# Designing an antibody Fv against a bacterial glutaredoxin domain-containing protein

Target sequence: MEKPNIIAYMKPSCGWSNGVRAVMQKYDLPFEDRDIINDPSQRQEMIQKTGQMLQPCVEVNGNMLADVSGEEVEAYLLANSLVGNTDREAGAPTNQPCENEMSESEISFR

Starting Fv: VH: QVQLVQSGAEVKKPGASVKVSCKASGYTFTKYFMHWVRQAPGQGLEWMGYIKAENDNTKYNEKFKGKATMTSDTSASTAYMELSSLRSDDTAVYYCARDDDTSTALRYWGQGTTVTVSS VL: DIVMTQSPSTLSASVGDRVTITCKASQSVYIYFAWYQQKPGKAPKLLISDATKLQSGVPSRFSGSGSGTEFTLTISSLQPDDFATYFCQQYLDLPFTFGQGTKLEIK

Folding the sequences together gives this model.
Amino acid sequence: MEKPNIIAYMKPSCGWSNGVRAVMQKYDLPFEDRDIINDPSQRQEMIQKTGQMLQPCVEVNGNMLADVSGEEVEAYLLANSLVGNTDREAGAPTNQPCENEMSESEISFR
Amino acid sequence: QVQLVQSGAEVKKPGASVKVSCKASGYTFTKYFMHWVRQAPGQGLEWMGYIKAENDNTKYNEKFKGKATMTSDTSASTAYMELSSLRSDDTAVYYCARDDDTSTALRYWGQGTTVTVSS
Amino acid sequence: DIVMTQSPSTLSASVGDRVTITCKASQSVYIYFAWYQQKPGKAPKLLISDATKLQSGVPSRFSGSGSGTEFTLTISSLQPDDFATYFCQQYLDLPFTFGQGTKLEIK
């Protein structure tokens, strides 16, 4: 199975971003990890390509998944047969927000 | 040259609504975000939200969700903000502003629209 | 929400003075930070973006410094045109937030 081409626009350390990294590790997927904190040009690139400012944004074979969790990326990969089933586990939660985004009025509802 | 021209001042009664316009020129309207910022009399600045006309993607400051509705008309290069169920504390100057080319700082500003809500 | 706290709230100074205005963020905003100048009855004017990047047409006596949680606007030699209110702003995370303002007045 050929591995997809993946570009991820993410924070260096954040629950949402680490969840995406955990999915990449689970399926042994190479990806470009574009740092939207320490590289302002990558932040602007994400914003221009997605028309919005939230992260993570993950491009899979040219298809942009804007404002997605690791869980959502994994579902997309499986649904599109881009990865096979595996016994490996994600090394971090795939659906938790960044700590700075978990203050007050964070998502309690579905 | 980039220019943002807003509609004129409005005087409204409580319970009414108002729609402020912001006509843009000098750039490709769909390529940038249009932000709305309010300033109550003698007060600081509050970010209300943005719209990107290309995809009508909007984000609201939670404080103004349900109060403000942001729309755009790409053929007229015009952004709109409607305020509903006006109260006296909605009295403010409302600015439209466009983001910078290389950051999301607010580089270009409209002249402001004063909305006065009097009982 | 990231709270931006400016100090001082009001600053009295004379033409020729070196003045500094500070802004503290309640959490790190890295460099995603701007300074604005506003004169009565007019829209704000962007002075500095990305903490230190002086905008075109802004006099070189203005400079910005800092990163993370603490930022400073400096005017090296105050001119009559500089008496205004100054606002800081973070644009790392939504909602974008402004400081409460610093009014720079003639002594």
């Amino acid at each position: 199975m050929e591995k997809p081409n993946i570009i991820a626009y993410m924070k260096p350390s954040c629950g949402w971003s680490n969840g995406v990294r955990a999915v990449m590790q689970k399926y042994d997927l190479p990806f470009e990890d574009r740092d939207i904190i320490n590289d302002p040009s990558q932040r602007q690139e994400m914003i221009q390509k997605t028309g919005q400012m939230l992260q993570p944004c993950v491009e899979v074979n040219g298809n942009m998944l804007a404002d997605v969790s690791g869980e959502e990326v994994e579902a997309y990969l499986l649904a599109n047969s881009l990865v096979g089933n595996t016994d490996r586990e994600a090394g971090a939660p795939t659906n938790q927000p960044c700590e700075n985004e978990m203050s007050e009025s964070e998502i309690s509802f579905r | 040259q980039v220019q943002l021209v807003q509609s004129g001042a409005e005087v409204k009664k409580p319970g009414a609504s108002v729609k402020v316009s912001c006509k843009a020129s000098g750039y490709t309207f769909t390529k940038y975000f249009m932000h709305w910022v309010r300033q109550a009399p003698g007060q600081g600045l509050e970010w209300m939200g943005y719209i990107k006309a290309e995809n009508d993607n909007t984000k609201y400051n939670e404080k103004f969700k349900g109060k403000a509705t942001m729309t755009s008309d790409t053929s007229a290069s015009t952004a709109y903000m409607e305020l509903s169920s006006l109260r006296s504390d909605d009295t403010a100057v409302y600015y439209c502003a466009r983001d910078d080319d290389t950051s999301t700082a607010l580089r270009y500003w409209g002249q402001g629209t004063t909305v006065t809500v009097s009982s | 929400d990231i709270v931006m706290t400016q100090s001082p709230s009001t600053l009295s100074a004379s033409v020729g003075d070196r003045v500094t205005i500070t802004c503290k963020a309640s959490q790190s905003v890295y460099i995603y930070f701007a300074w604005y100048q506003q004169k009565p009855g007019k829209a704000p004017k962007l002075l500095i973006s990305d903490a230190t990047k002086l905008q075109s047409g802004v006099p070189s006596r203005f400079s910005g410094s800092g990163s993370g949680t603490e930022f400073t606007l400096t005017i090296s030699s105050l001119q009559p045109d500089d008496f205004a209110t100054y606002f800081c702003q973070q644009y790392l995370d939504l909602p974008f937030t402004f400081g409460q303002g610093t009014k720079l007045e003639i002594k």

Binder residues carry the prefix H: (heavy chain) or L: (light chain), and target residues carry none. Numbering is sequential along each chain.

The site combines helical residues, including Arg43, Gln44, Ile47, Gln48 and Asn100, with loop residues, including Lys11, Ile37 and Gly51 through Leu54. All structures and binding outcomes here are computed, not measured.

## H:Asn55 to Tyr and L:Tyr32 to Ile

Problem: H:Asn55 in CDR-H2 grazes Thr50 and Gly51. L:Tyr32 in CDR-L1 hydrogen-bonds to the Ile36 and Ile37 backbones and rests against Ile37 and Arg43. How does this mutant compare with the start?

Solution: It is predicted to bind far worse. No reliable pose emerges, so neither substitution can be singled out, although isoleucine cannot supply tyrosine's side-chain hydrogen bonds.

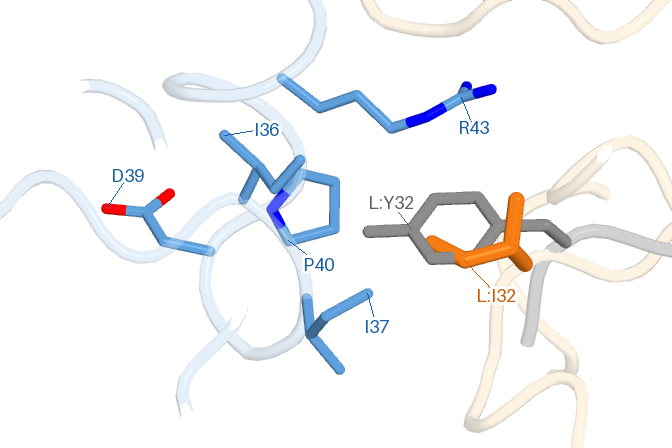
L:Tyr32 to Ile near Ile36, Ile37 and Arg43, with the old side chain gray, the new orange and target residues blue. Dashes in these pictures mark polar contacts in a single prediction; the text goes by what most predictions agree on, which may be fewer bonds.

## H:Lys31 to Val and H:Phe33 to Thr

Problem: In CDR-H1, H:Lys31 has no lasting contact, while H:Phe33 covers Ile47, Gly51, Gln52 and Met53. What do smaller residues do here?

Solution: The calculation strongly disfavors them and cannot place the binder with confidence. Losing the broad aromatic surface is a plausible cause.

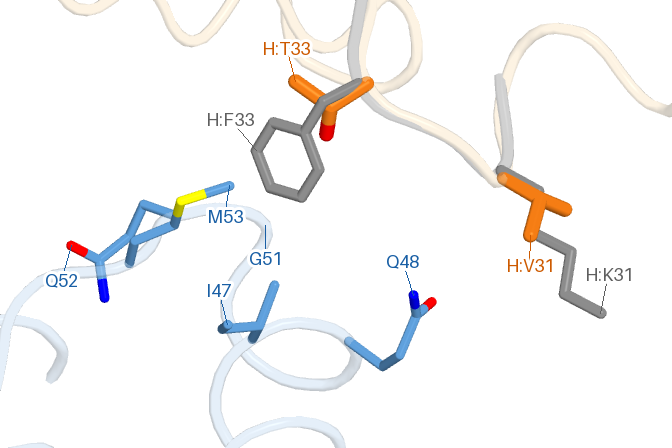
H:Lys31 to Val and H:Phe33 to Thr, overlaid on the earlier pose near Ile47 and Met53.

## H:Asp101 to Ile

Problem: H:Asp101 in CDR-H3 only brushes Gln44. How does a hydrophobic replacement fare?

Solution: It is predicted to bind better and becomes the running best. Isoleucine lies against Gln48, and the H:Ser103 backbone gains a hydrogen bond to Arg43. Useful packing probably replaces a charge that had no partner.

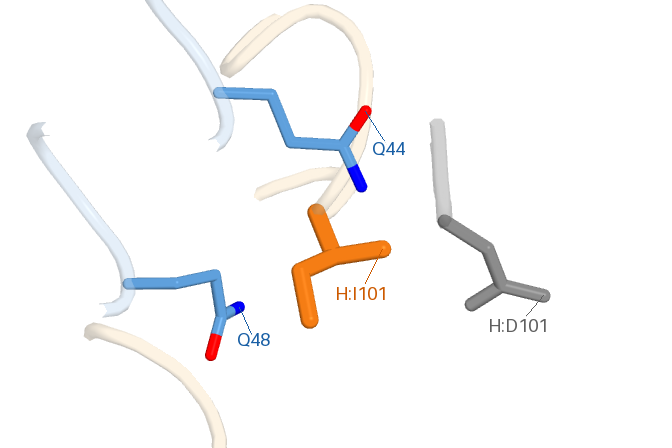
H:Asp101 to Ile beside Gln44 and Gln48.

## H:Ser103 to Asn

Problem: H:Ser103 in CDR-H3 now bonds to Arg43 through its backbone. Does asparagine make a difference?

Solution: Predicted binding is about the same, and serine stays. The bond persists, as suits a contact made by the main chain.

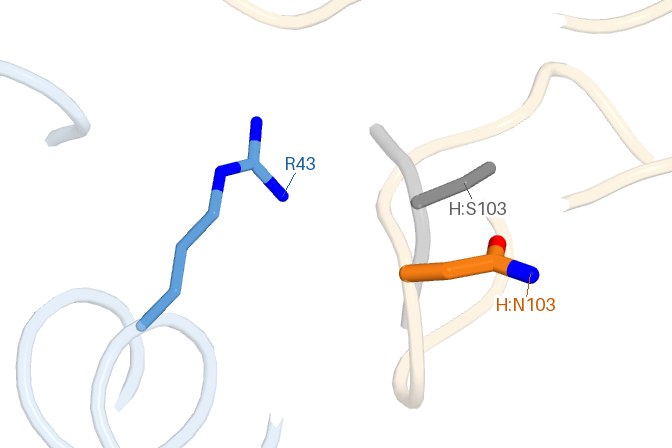
H:Ser103 to Asn beside Arg43.

## H:Thr104 to Val

Problem: H:Thr104 in CDR-H3 hydrogen-bonds to Arg43 and touches Met53. What happens when a methyl replaces its hydroxyl?

Solution: The mutant is predicted to bind worse. Valine keeps the Met53 contact, but both it and H:Ser103 lose their bonds to Arg43. Backbone bonds form from H:Ile101 to Gln44 and L:Leu92 to Arg43, apparently without making up for the hydroxyl.

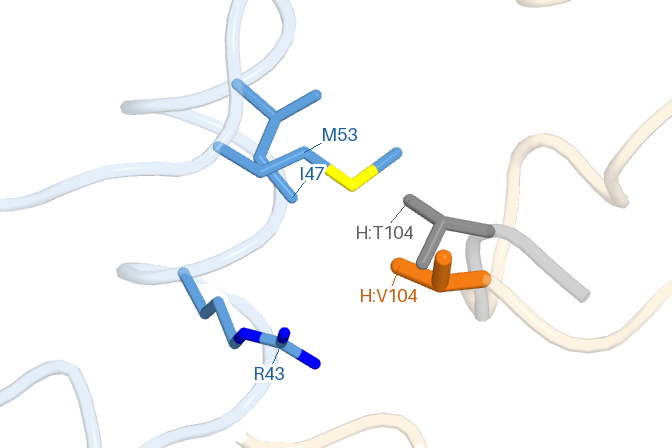
H:Thr104 to Val among Arg43, Ile47 and Met53.

## H:Lys52 to His and H:Asn55 to Ser

Problem: Both CDR-H2 residues skim Gly51, and H:Asn55 also skims Thr50. How does the target loop receive shorter side chains?

Solution: The pair is favored by the calculation and carried forward. Histidine settles against Gly51, and serine hydrogen-bonds to that residue's backbone. H:Asn57 bonds to the Thr50 backbone, the H:Ile101 backbone bonds to Gln44, and L:Tyr32 meets Pro40. Glycine leaves its backbone accessible, which may suit compact polar partners, though the credit cannot be divided.

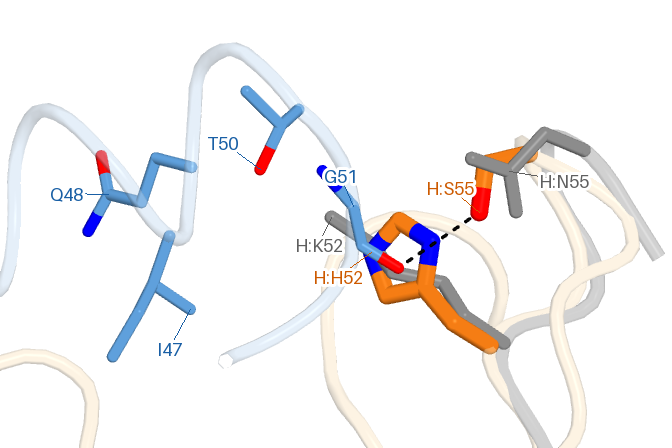
H:Lys52 to His and H:Asn55 to Ser near Thr50 and Gly51.

## L:Gln27 to Asn

Problem: L:Gln27 in CDR-L1 leans on Asn100 and hydrogen-bonds to its backbone. Does shortening the side chain matter?

Solution: Predicted binding hardly changes, and glutamine stays. Asparagine scarcely reaches Asn100, suggesting that this contact contributes little.

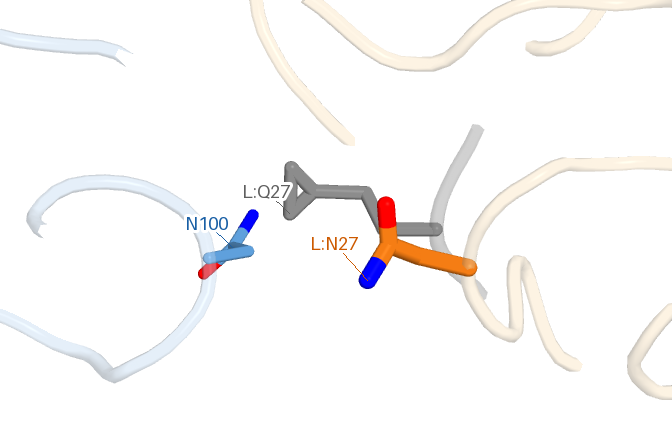
L:Gln27 to Asn beside Asn100.

## H:His52 to Ser and H:Thr104 to Met

Problem: H:His52 sits against Gly51, while H:Thr104 engages Arg43 and Met53. What follows from shrinking one and lengthening the other?

Solution: This mutant is predicted to bind far worse. Serine makes no stable contact, and methionine touches Ile47 instead of threonine's partners. The binder shifts, separating H:Phe33 from Met53 and breaking the hydrogen bonds of H:Tyr50 to Met53 and H:Ser55 to Gly51. Together, the substitutions seem to unseat it from this loop.

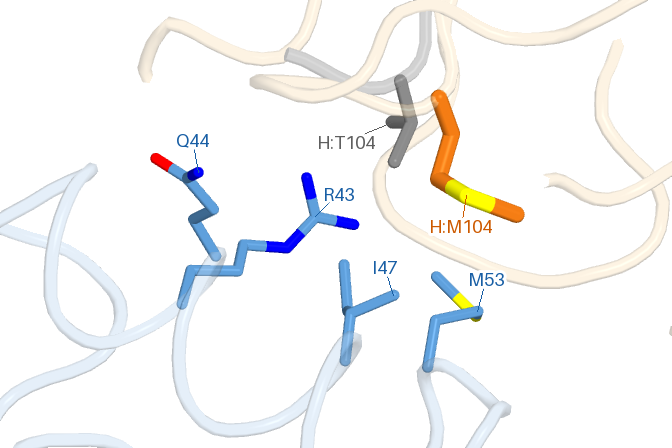
H:Thr104 to Met among Arg43, Gln44, Ile47 and Met53.

## L:Tyr91 to Trp and L:Leu92 to Asp

Problem: In CDR-L3, the L:Tyr91 backbone bonds to Arg43, and L:Leu92 grazes Ile37 and Arg43. What do a larger ring and an acid bring?

Solution: The calculation disfavors them. Tryptophan keeps the backbone bond and reaches Met53, while aspartate forms a salt bridge with Lys11, which L:Tyr30 now touches. However, H:Thr104 loses Arg43 and Met53, and L:Tyr32 loses its Ile37 hydrogen bond. These losses likely outweigh the gains.

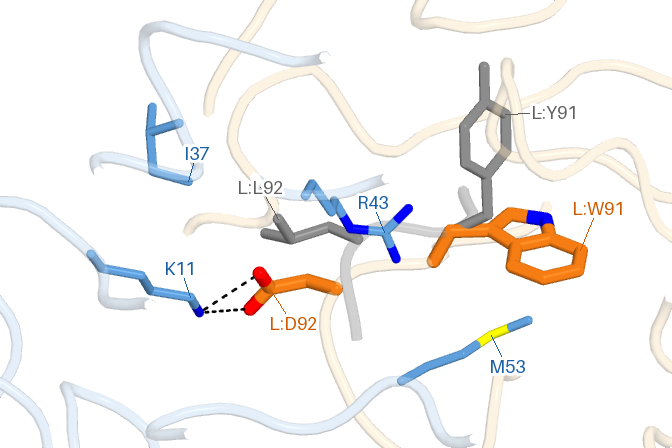
L:Tyr91 to Trp and L:Leu92 to Asp among Lys11, Ile37, Arg43 and Met53.

## L:Tyr30 to Ile and L:Tyr91 to Glu

Problem: L:Tyr30 in CDR-L1 rests on Ile37, and L:Tyr91 meets Arg43 through its backbone. What is the effect of replacing both rings?

Solution: Binding is predicted to be far worse. Both contacts survive, and the L:Leu92 backbone adds a bond to Arg43, so the contacts do not explain the result.

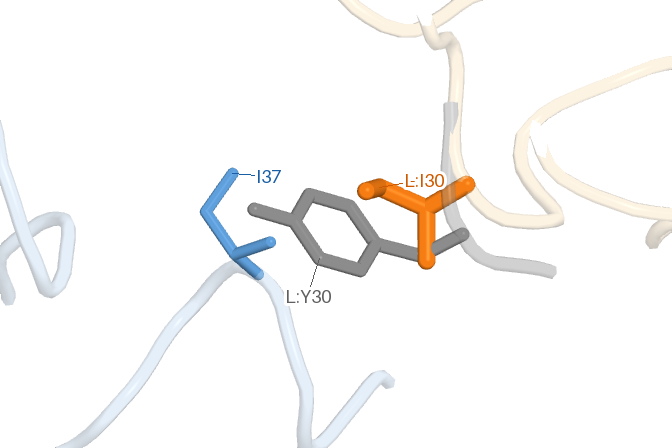
L:Tyr30 to Ile beside Ile37.

## H:Ser103 to Asn with the altered CDR-H2

Problem: In the current running best, H:Ser103 merely brushes Gln44. How does asparagine fare in this setting?

Solution: The calculation has no clear preference, so serine remains. The asparagine backbone bonds to Arg43 while L:Tyr32 leaves Pro40, perhaps an even trade.

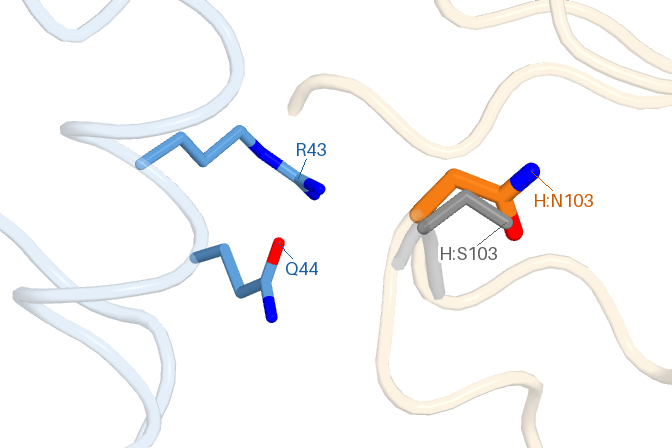
H:Ser103 to Asn near Arg43 and Gln44.

## H:Lys59 to Tyr and L:Tyr91 to Gln

Problem: H:Lys59 in CDR-H2 just reaches Leu54, and L:Tyr91 has its backbone bond to Arg43. What if one position gains a ring and the other loses one?

Solution: Predicted binding stays about level, and neither substitution is kept. The new tyrosine packs against Leu54 and glutamine retains the backbone bond. Losing the contacts of H:Ile101 with Gln44 and L:Tyr32 with Pro40 may offset the added packing.

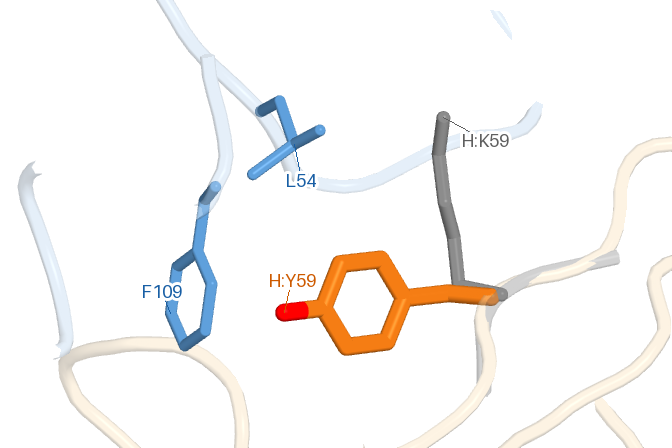
H:Lys59 to Tyr near Leu54 and Phe109.

## H:Lys59 to Asp and H:Ser103 to Asn

Problem: H:Lys59 and H:Ser103 lightly touch Leu54 and Gln44, respectively. What happens when a charge reversal accompanies the asparagine?

Solution: The mutant is predicted to bind better and becomes the running best. Aspartate still only grazes Leu54, the asparagine backbone bonds to Arg43, and L:Leu94 gains packing against Met53. Asparagine alone is neutral, so aspartate appears to matter, by itself or in combination, although its own contacts do not show why.

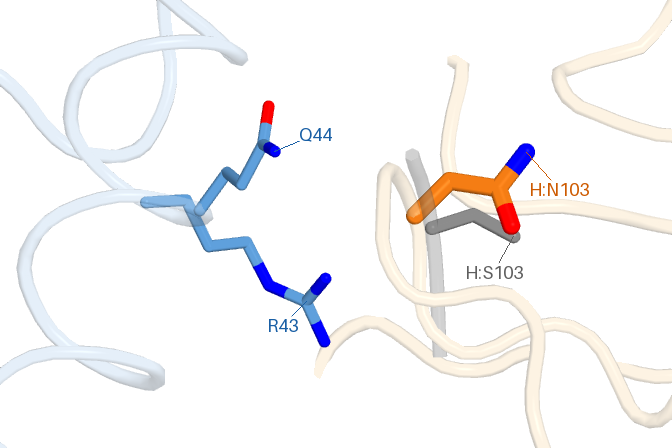
H:Ser103 to Asn beside Arg43 and Gln44.

## H:Phe33 to Leu and H:Asn57 to Glu

Problem: H:Phe33 spans Ile47 and Gly51 through Met53. H:Asn57 in CDR-H2 bonds to the Thr50 and Gly51 backbones and lies against Gly51 and Gln52. How do leucine and glutamate compare?

Solution: They are strongly disfavored by the calculation. Leucine holds only Ile47, and glutamate keeps the packing without the hydrogen bonds. H:Ser55, H:Ile101 and H:Asn103 also lose contacts, despite new backbone bonds elsewhere to Gln44 and Arg43. The target loop probably needs a broad ring, a hydrogen-bond donor, or both.

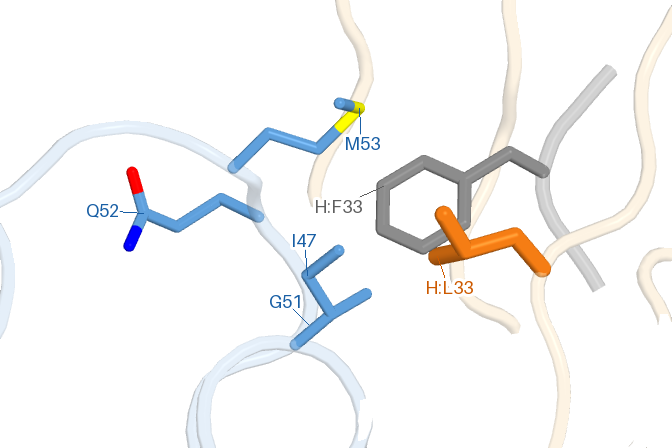
H:Phe33 to Leu among Ile47, Gly51, Gln52 and Met53.

## H:Asp99 to Leu and H:Ile101 to Val

Problem: In CDR-H3, H:Asp99 skims Met53 and H:Ile101 rests on Gln48. What comes of removing the acid and trimming the isoleucine?

Solution: Predicted binding is far worse, with no dependable pose. The aspartate might support the shape of CDR-H3, or valine might fall short of Gln48, but neither idea is tested separately.

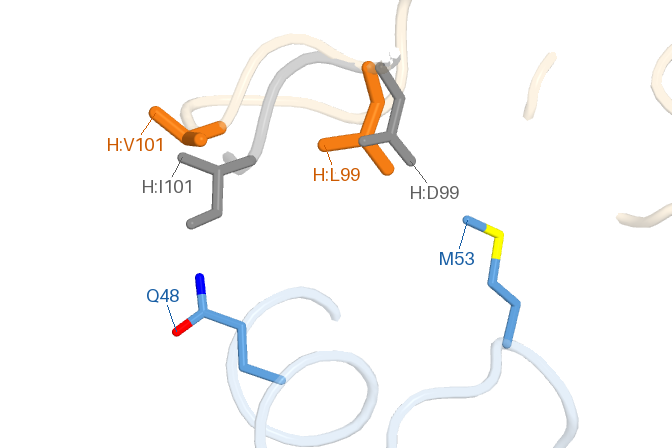
H:Asp99 to Leu and H:Ile101 to Val, overlaid on the earlier pose near Gln48 and Met53.

## H:Phe33 to Leu and L:Asp93 to Leu

Problem: H:Phe33 covers Ile47 and the Gly51 loop. L:Asp93 in CDR-L3 forms a salt bridge with Lys11 and a hydrogen bond with Asn100. How does leucine serve at both positions?

Solution: The calculation strongly disfavors it. H:Leu33 retains only Ile47, and L:Leu93 just brushes Ser108 and Phe109. The binder moves, gaining contacts with Gln44 and Gln48 while H:Tyr50, H:Ser55 and H:Asn57 lose contacts along the loop. Weakening both anchors likely lets it slide.

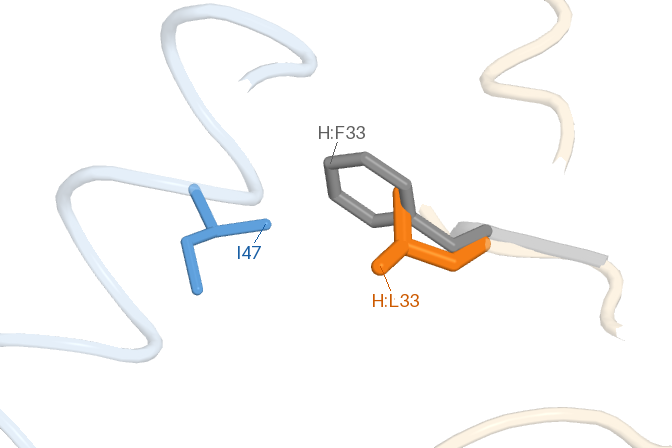
H:Phe33 to Leu beside Ile47, with the old binder overlaid on the new pose.

## The final design and what the target wants

The best design carries H:Lys52 to His, H:Asn55 to Ser, H:Lys59 to Asp, H:Asp101 to Ile and H:Ser103 to Asn. It is predicted to bind far better than the start, with a confidently modelled interface.

Final Fv: VH: QVQLVQSGAEVKKPGASVKVSCKASGYTFTKYFMHWVRQAPGQGLEWMGYIHAESDNTDYNEKFKGKATMTSDTSASTAYMELSSLRSDDTAVYYCARDDITNTALRYWGQGTTVTVSS VL: DIVMTQSPSTLSASVGDRVTITCKASQSVYIYFAWYQQKPGKAPKLLISDATKLQSGVPSRFSGSGSGTEFTLTISSLQPDDFATYFCQQYLDLPFTFGQGTKLEIK

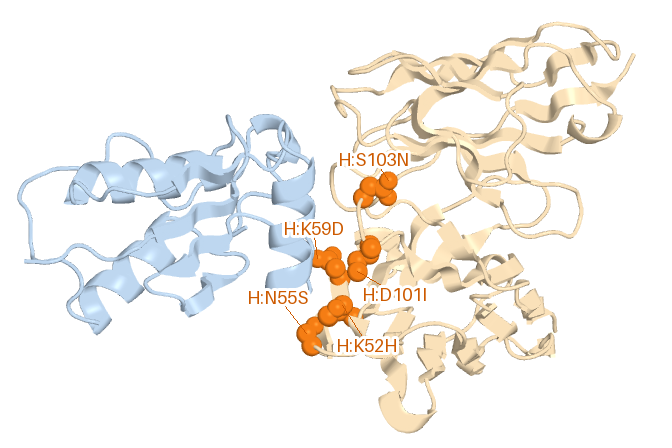
The final complex, with the target pale blue, the binder pale orange and substituted side chains as orange spheres.

The predictions favor aromatic and hydrophobic packing around Met53, supplied by H:Phe33, H:Tyr50, L:Leu94 and L:Phe96. Beside it, the Thr50 and Gly51 backbone suits compact polar partners: H:His52, H:Ser55 and H:Asn57. CDR-H3 does best with isoleucine against Gln48 and the H:Thr104 hydroxyl facing Arg43, and H:Asn103 is favored when paired with H:Asp59. The preferred light chain keeps its tyrosines on Ile37 and L:Asp93 opposite Lys11, while L:Gln27 tolerates shortening.

The calculation disfavors removing the H:Thr104 hydroxyl or adding contacts at the expense of established hydrogen bonds. It also disfavors mutants that shrink H:Phe33 or replace H:Asn57, H:Asp99, L:Tyr30, L:Tyr32 or L:Asp93, although that evidence comes only from paired substitutions.